# Editing a nanobody against a bacterial ribosomal subunit interface protein

The target is a bacterial ribosomal subunit interface protein: MQVQINTDKNIKGGVPLSNHVQALLETRLHRYRDRLTRIEAHLSDENGHKSGSGGDDKRCVMEARPRGLHPLAVTHVAGNLDQALTGACEKLERLLESTLSQLDDPRGKPLENFD

The starting binder is a nanobody, numbered sequentially along its chain: QVQLVESGGGLVQAGGSLRLSCAASGFTSDDVMIHWYRQAPGKEREWVAAINPVIGTTHYADSVKGRFTISRDNAKNTVYLQMNSLKPEDTAVYYCNVPIETGGGGYETYWGQGTQVTVSS

Backbone model:
Amino acid sequence: MQVQINTDKNIKGGVPLSNHVQALLETRLHRYRDRLTRIEAHLSDENGHKSGSGGDDKRCVMEARPRGLHPLAVTHVAGNLDQALTGACEKLERLLESTLSQLDDPRGKPLENFD
Amino acid sequence: QVQLVESGGGLVQAGGSLRLSCAASGFTSDDVMIHWYRQAPGKEREWVAAINPVIGTTHYADSVKGRFTISRDNAKNTVYLQMNSLKPEDTAVYYCNVPIETGGGGYETYWGQGTQVTVSS
Repeated sequence: MQVQINTDKNIKGGVPLSNHVQALLETRLHRYRDRLTRIEAHLSDENGHKSGSGGDDKRCVMEARPRGLHPLAVTHVAGNLDQALTGACEKLERLLESTLSQLDDPRGKPLENFD
Repeated sequence: QVQLVESGGGLVQAGGSLRLSCAASGFTSDDVMIHWYRQAPGKEREWVAAINPVIGTTHYADSVKGRFTISRDNAKNTVYLQMNSLKPEDTAVYYCNVPIETGGGGYETYWGQGTQVTVSS
């Protein structure tokens, strides 16, 4: 499972952020590591709010590339970067669980991408 | 209420081009990836392309890569599928589709009514 992190101009990227995001995804999505080829995280500051002023102004978009399936995406907005990351990761975990469990259920028929 | 309306289909000769439109309303673009699918007579619906309107990333099925381009106009909340170098096997009803997160963590999928594309040899 490959992880890529992108930031906009209002967010400082770098090795510490990249290591944090990678550790978060490897921990929370470990059970999907063989079902995913890639996850891209995109981090942005949507309102340019002053730091510590309140409001939900940090956004995390996660795009996941499941093997043999179309891409999946989630978005989460929160008051700080860590909450945006954690919230997006939780949404992605639930989306993966719902999507892949339906495909893997031996009592159900495989789902098409329009249900 | 979520609504998707496809347009721009028609009859075209092989090698020709068409641009499809998907006018979308009733949802925010923050939580959605917008897809194009197609269904030829007697076949299962197949995925064609997708765009993430938040970050602008695009994705294509191998069968259309290099010939089709998905794009969006944020001001009009409209997604386009530019189809070039069309082949008879591209003949299908084309649908746009959006999976939207519902309360409780589930996802509900919305489809348009479709637009017919017919490519003659």

All structures and binding effects here are computed, and none has been checked by experiment.

## I to F at position 55, N to D at position 97, T to S at position 109

The binder's I55, in CDR2, rests against target H42, V61 and E63. In CDR3, N97 has no steady contact and T109 grazes target N113. How does a mutant with these edits compare with the starting design, our first incumbent?

Prediction: Binding is expected to be greatly impaired, and no reliable pose emerges. Phenylalanine may be too bulky for the site isoleucine fills, though the edits cannot be separated.

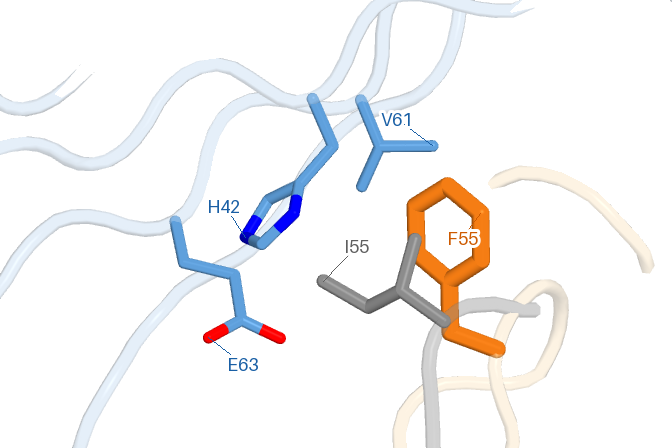
I to F at position 55, with the old side chain gray, the new one orange, and target H42, V61 and E63 blue. These views use one predicted model apiece and draw its polar contacts as dashes; the discussion ignores those that don't recur across predictions.

## D to L at position 30, V to F at position 54, I to Y at position 55

The binder's D30, in CDR1, brushes target R59, while V54, in CDR2, lies against target R59 and V61. What happens with leucine at 30 and rings replacing both V54 and I55?

Prediction: The mutant is predicted to impair binding. L30 makes a backbone hydrogen bond to target R59 and F54 additionally reaches target S44 and E46, but Y55 keeps only target H42. The pose shifts, and binder M33 and T57 lose target E63. The rings probably push CDR2 out of place.

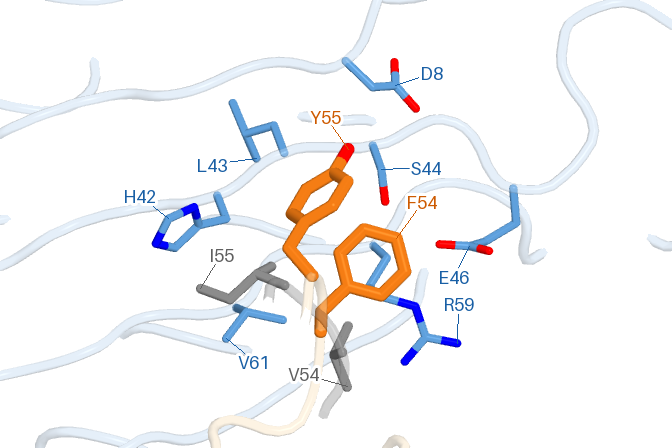
V to F at position 54 and I to Y at position 55, near target H42, S44, E46, R59 and V61.

## D to S at position 30, D to P at position 31, N to D at position 97

In CDR1, binder D30 and D31 only skim target R59 and T75, respectively, and N97 has no regular partner. Does changing all three matter?

Prediction: Modelled binding is about the same, so the incumbent stays. None of the new residues holds a contact, although the pose shifts and binder V32 meets target A73 and V74. These positions seem to contribute little.

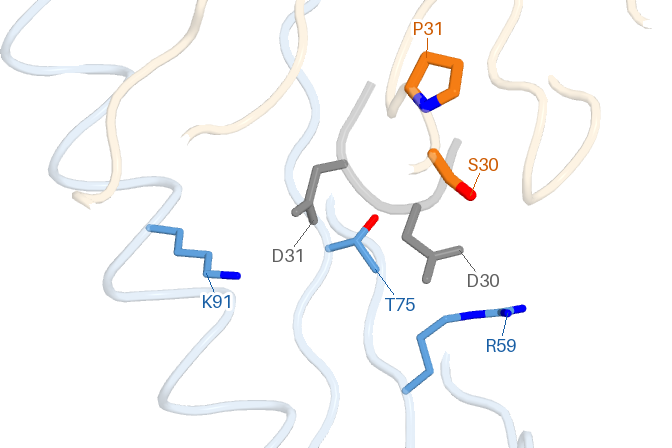
D to S at position 30 and D to P at position 31, with target R59, T75 and K91.

## Y to T at position 107, T to F at position 109

The binder's Y107, in CDR3, leans on L95 in a target helix, and T109 grazes target N113. What follows from moving the aromatic ring along the loop?

Prediction: These edits are predicted to impair binding. F109 meets target E112, but T107 hardly reaches target L95, and binder E101 loses its salt bridge to target K91. The new contact apparently cannot replace that hold on the helix.

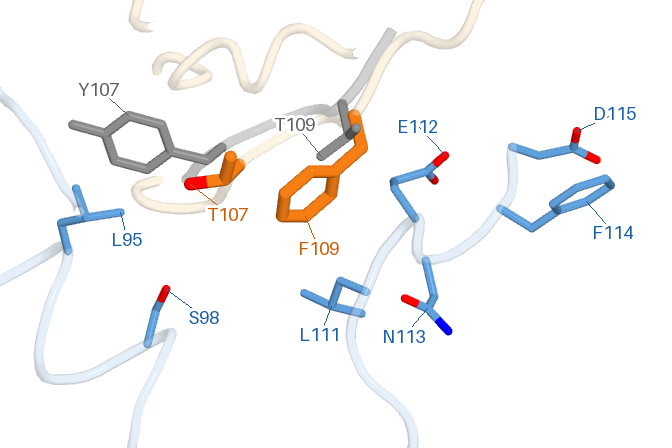
Y to T at position 107 and T to F at position 109, near target L95, S98 and E112 to D115.

## H to Q at position 59

The binder's H59, in CDR2, hydrogen-bonds to target E63 and lies against target P71. How does glutamine, another hydrogen-bonding residue, compare?

Prediction: This edit alone impairs predicted binding. Q59 keeps target P71 but bonds to target R65 in place of E63. A bond to the E63 carboxylate, or the fit of the histidine ring, likely matters more.

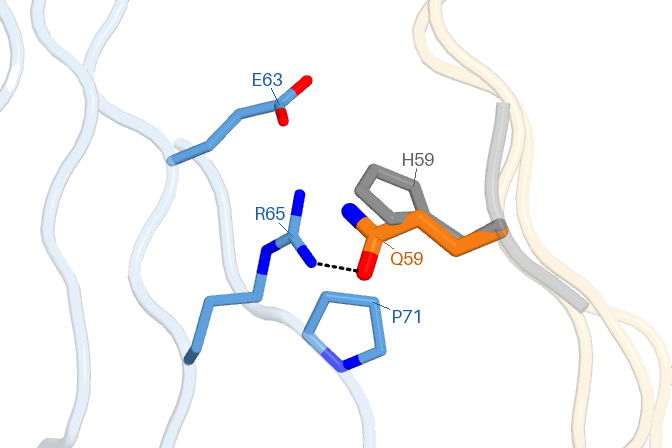
H to Q at position 59, with target E63, R65 and P71.

## D to S at position 30, D to W at position 31

Binder D30 and D31 lie just within reach of target R59 and T75. What does pairing serine with a large tryptophan do?

Prediction: Computed binding hardly changes, and the incumbent remains. The pose shifts, but neither residue finds a lasting contact, so the added bulk presumably goes unused.

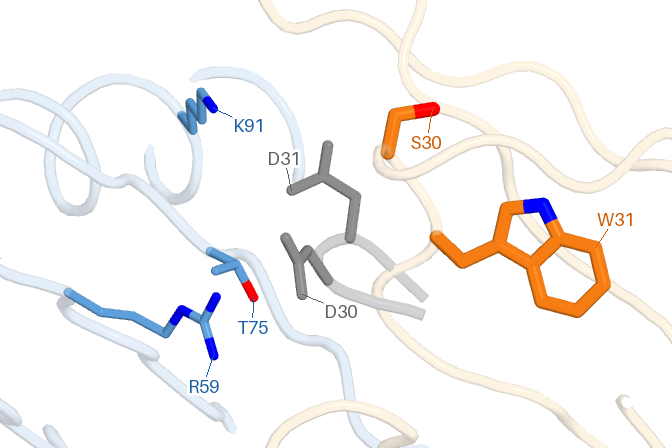
D to S at position 30 and D to W at position 31, with target R59, T75 and K91.

## D to S at position 31, N to R at position 97, Y to D at position 107

The binder's D31 skims target T75, N97 is unengaged, and Y107 rests on target L95. How does this reshuffling of charges fare?

Prediction: Binding is expected to be roughly unchanged, leaving the incumbent in place. In a shifted pose, D107 loses the target and binder E101 loses its salt bridge. However, S31 settles against target T75 and R97 hydrogen-bonds to target H70, which may offset those losses.

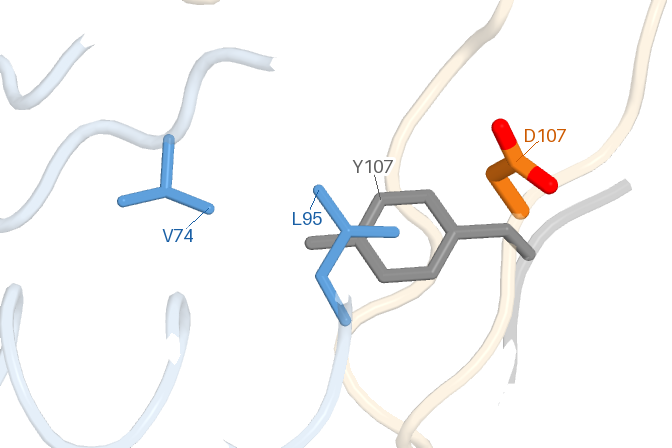
Y to D at position 107, with target V74 and L95.

## P to I at position 99

The binder's P99, in CDR3, makes no steady contact. What does a branched hydrophobic residue do here?

Prediction: The edit is predicted to improve binding, and this mutant becomes the incumbent. I99 lightly touches target H70, L72 and L95, and binder Y107 gains a hydrogen bond to the backbone of target K91. Isoleucine may fill a small gap, or removing proline may let the loop settle against the helix.

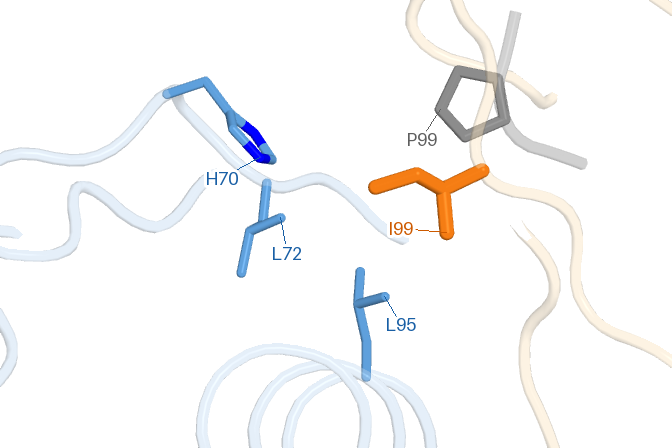
P to I at position 99, with target H70, L72 and L95.

## M to E at position 33, T to D at position 57, Y to P at position 107

The binder's M33, in CDR1, covers target E63, P71 and A73, and T57, in CDR2, hydrogen-bonds to that same E63. Y107 bonds to target K91 and lies along R94 and L95. What do two acids and a proline bring?

Prediction: The mutant is predicted to impair binding severely, with no dependable pose. Both acids would probably repel target E63, and proline removes the aromatic surface, but their shares are unknown.

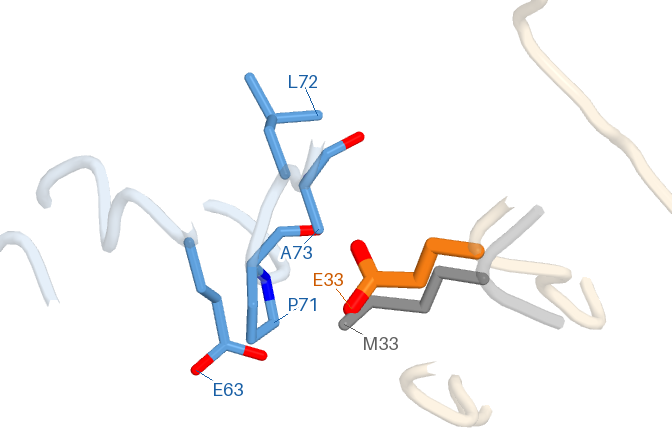
M to E at position 33, with target E63, P71, L72 and A73.

## T to N at position 28, T to S at position 57

Binder T28, in CDR1, has no steady contact, while T57 hydrogen-bonds to target E63. Do two conservative edits register?

Prediction: Together they improve predicted binding, and both pass into the new incumbent. S57 keeps the bond to target E63, and N28 remains unengaged. The contacts do not explain the gain or show which edit supplies it.

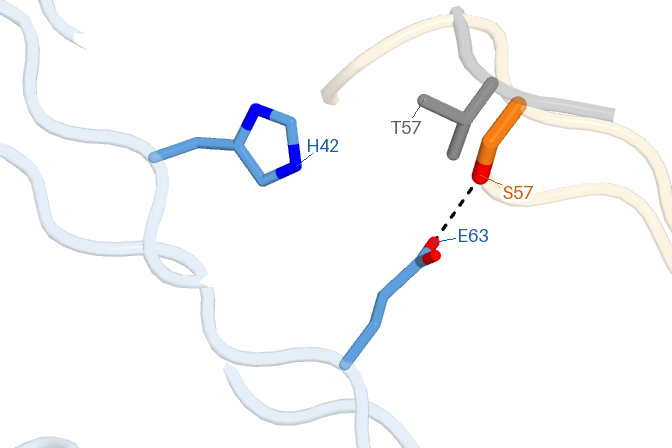
T to S at position 57, with target H42 and E63.

## D to S at position 30, V to H at position 32, Y to F at position 107

Binder D30 and V32, in CDR1, have no steady contacts in this incumbent. Y107 bonds to the backbone of target K91 and lies along R94 and L95. What happens when CDR1 changes and tyrosine loses its hydroxyl?

Prediction: Modelled binding holds level, so the incumbent is kept. S30 and H32 find no partners, and F107 gives up the hydrogen bond while staying against target R94 and L95. The hydroxyl looks dispensable.

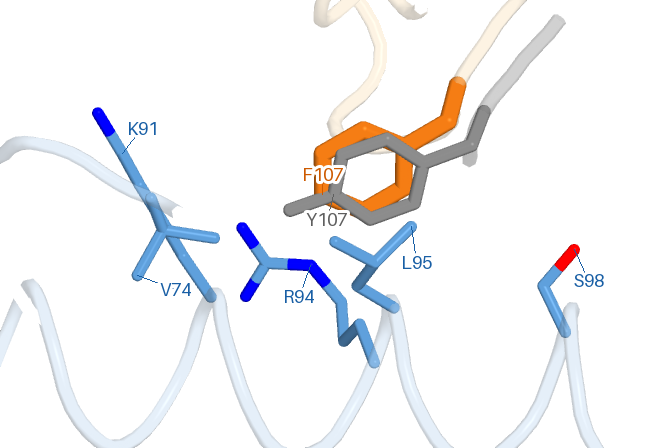
Y to F at position 107, with target K91, R94 and L95.

## I to H at position 55, E to K at position 101, Y to E at position 107

The binder's I55 sits against target H42, V61 and E63. In CDR3, E101 forms salt bridges with target K91 and R94, and Y107 lies on the same helix. How do a polar ring and these new charges fare?

Prediction: Binding is predicted to be heavily impaired, and no trustworthy pose is found. K101 would face positive target residues, while H55 and E107 replace hydrophobic surfaces. Any of these could contribute.

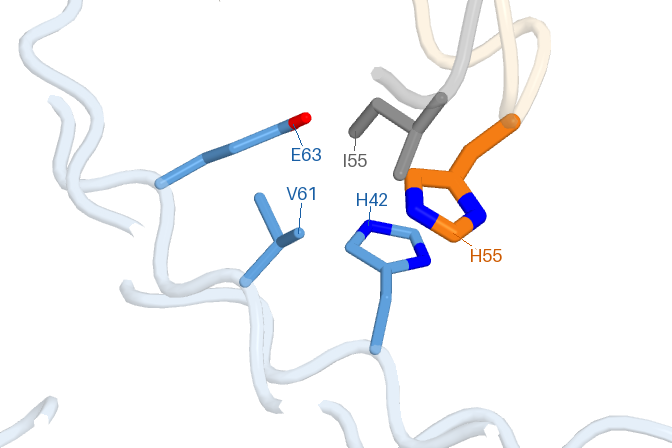
I to H at position 55, with target H42, V61 and E63.

## V to S at position 54, G to L at position 105, Y to L at position 107

Binder V54 rests on target R59 and V61. In CDR3, the backbone of G105 hydrogen-bonds to target R94, and Y107 contacts target K91, R94 and L95. What comes of one serine and two leucines?

Prediction: This combination is expected to impair binding. L105 keeps the backbone bond and adds contact with target R94, but L107 retains only target L95 and S54 merely brushes its neighbors. The pose shifts, giving binder D31 a salt bridge to target R59. Thinner packing at 54 and 107 plausibly outweighs the gains.

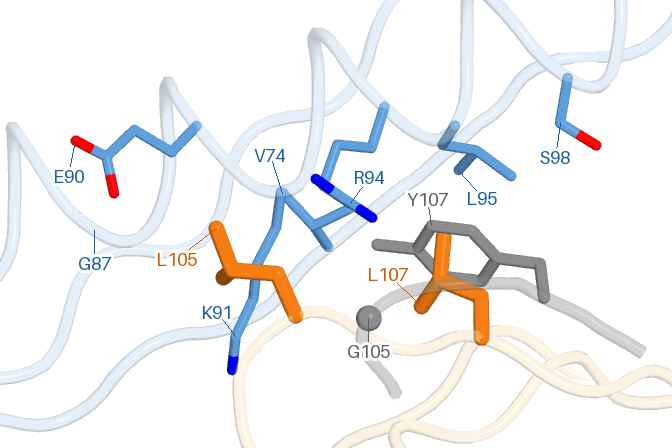
G to L at position 105 and Y to L at position 107, near target K91, R94 and L95.

## M to A at position 33, N to W at position 52, H to Q at position 59

Binder M33 covers target E63, P71 and A73, and N52, in CDR2, hydrogen-bonds to target E63. H59 now bonds to target E63 and R65 and touches P71. What if all three change?

Prediction: The mutant greatly impairs predicted binding and yields no convincing pose. Glutamine at 59 is already unfavorable alone. Alanine probably leaves a gap, and tryptophan may crowd target E63.

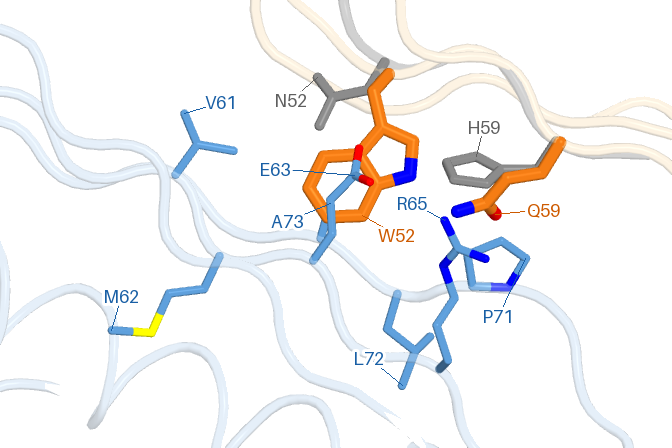
N to W at position 52 and H to Q at position 59, laid onto the incumbent's pose near target E63, R65 and P71.

## S to I at position 29, P to G at position 53, Y to F at position 107

Neither binder S29, in CDR1, nor P53, in CDR2, holds a target contact, while Y107 engages target K91, R94 and L95. How does phenylalanine fare in this company?

Prediction: The mutant is predicted to improve binding and becomes the incumbent with all three edits. F107 stays against target R94 and L95 without the hydrogen bond, and I29 and G53 make no steady contacts. Phenylalanine brought no gain in an earlier mutant, so the other edits may help by altering loop shape, though the contacts cannot confirm this.

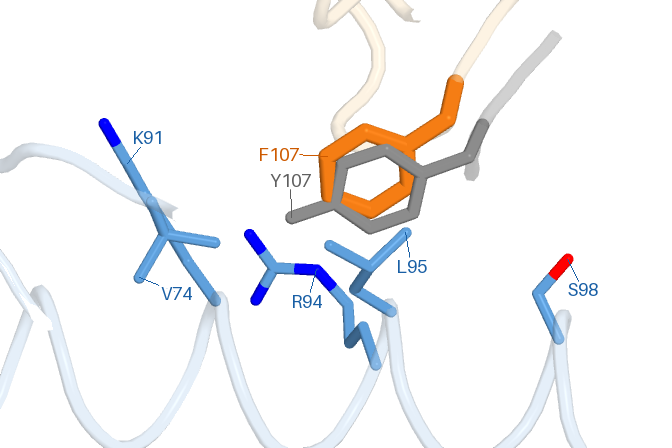
Y to F at position 107, with target V74, K91, R94, L95 and S98.

## V to H at position 32

The binder's V32, in CDR1, has no lasting target contact. What does histidine do on its own?

Prediction: Computed binding is essentially unchanged, and the incumbent stands. H32 also stays clear of the target, which probably explains the tolerance.

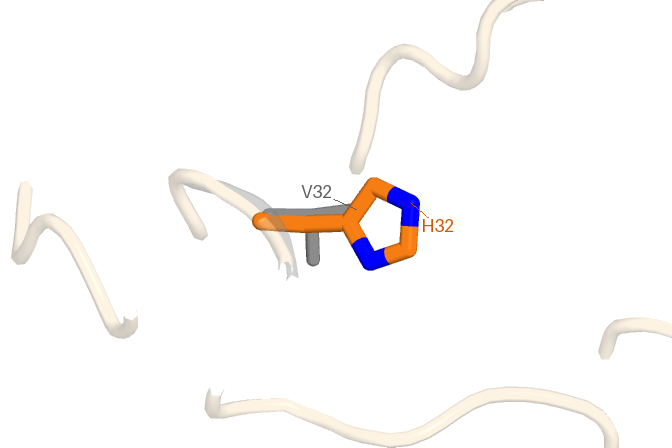
V to H at position 32, with no target residue close enough to draw.

## T to P at position 109

Binder T109, in CDR3, no longer has a steady contact. Does a rigid proline affect the loop's performance?

Prediction: The edit makes no clear difference to predicted binding and is not kept. P109 is likewise unengaged, and the loop seems to accommodate it.

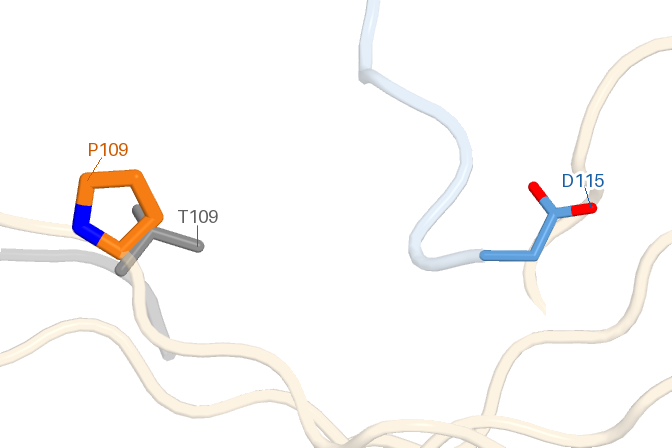
T to P at position 109, with target D115.

## What this target wants from a binder

The best design carries N28, I29, G53, S57, I99 and F107. It has a confidently modelled interface and is predicted to improve binding greatly over the start.

Its sequence is: QVQLVESGGGLVQAGGSLRLSCAASGFNIDDVMIHWYRQAPGKEREWVAAINGVIGSTHYADSVKGRFTISRDNAKNTVYLQMNSLKPEDTAVYYCNVIIETGGGGFETYWGQGTQVTVSS

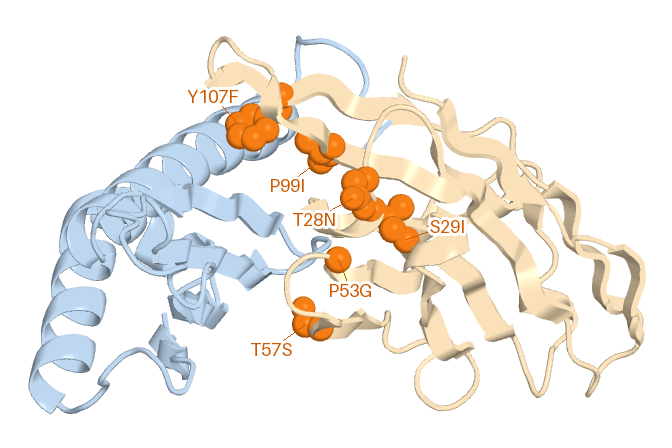
The whole final complex, with the target pale blue, the binder pale orange, and side chains that differ from the start as orange spheres.

On the target's strands, the predictions favor surrounding E63 with hydrogen-bond donors: binder N52, S57 and H59. Beside them, compact hydrophobic V54 and I55 cover the area around target V61, and M33 spans target E63, P71 and A73. Binder H35, Y37 and W47 meet the target loop at H70 and P71, though they were never varied.

On the target's helix, the predictions favor an acid at binder 101 facing K91 and R94, a backbone bond from binder 105 to R94, and an aromatic ring at binder 107 against R94 and L95. Isoleucine at binder 99 is the only edit shown to help on its own, while binder positions 30 to 32 and 109 appear fairly tolerant.

The predictions argue against glutamine at binder 59. Less certainly, because these edits come in groups, they also disfavor rings at binder 52, 54 or 55, acids near target E63, a positive charge at binder 101, and smaller side chains at binder 33 or 54.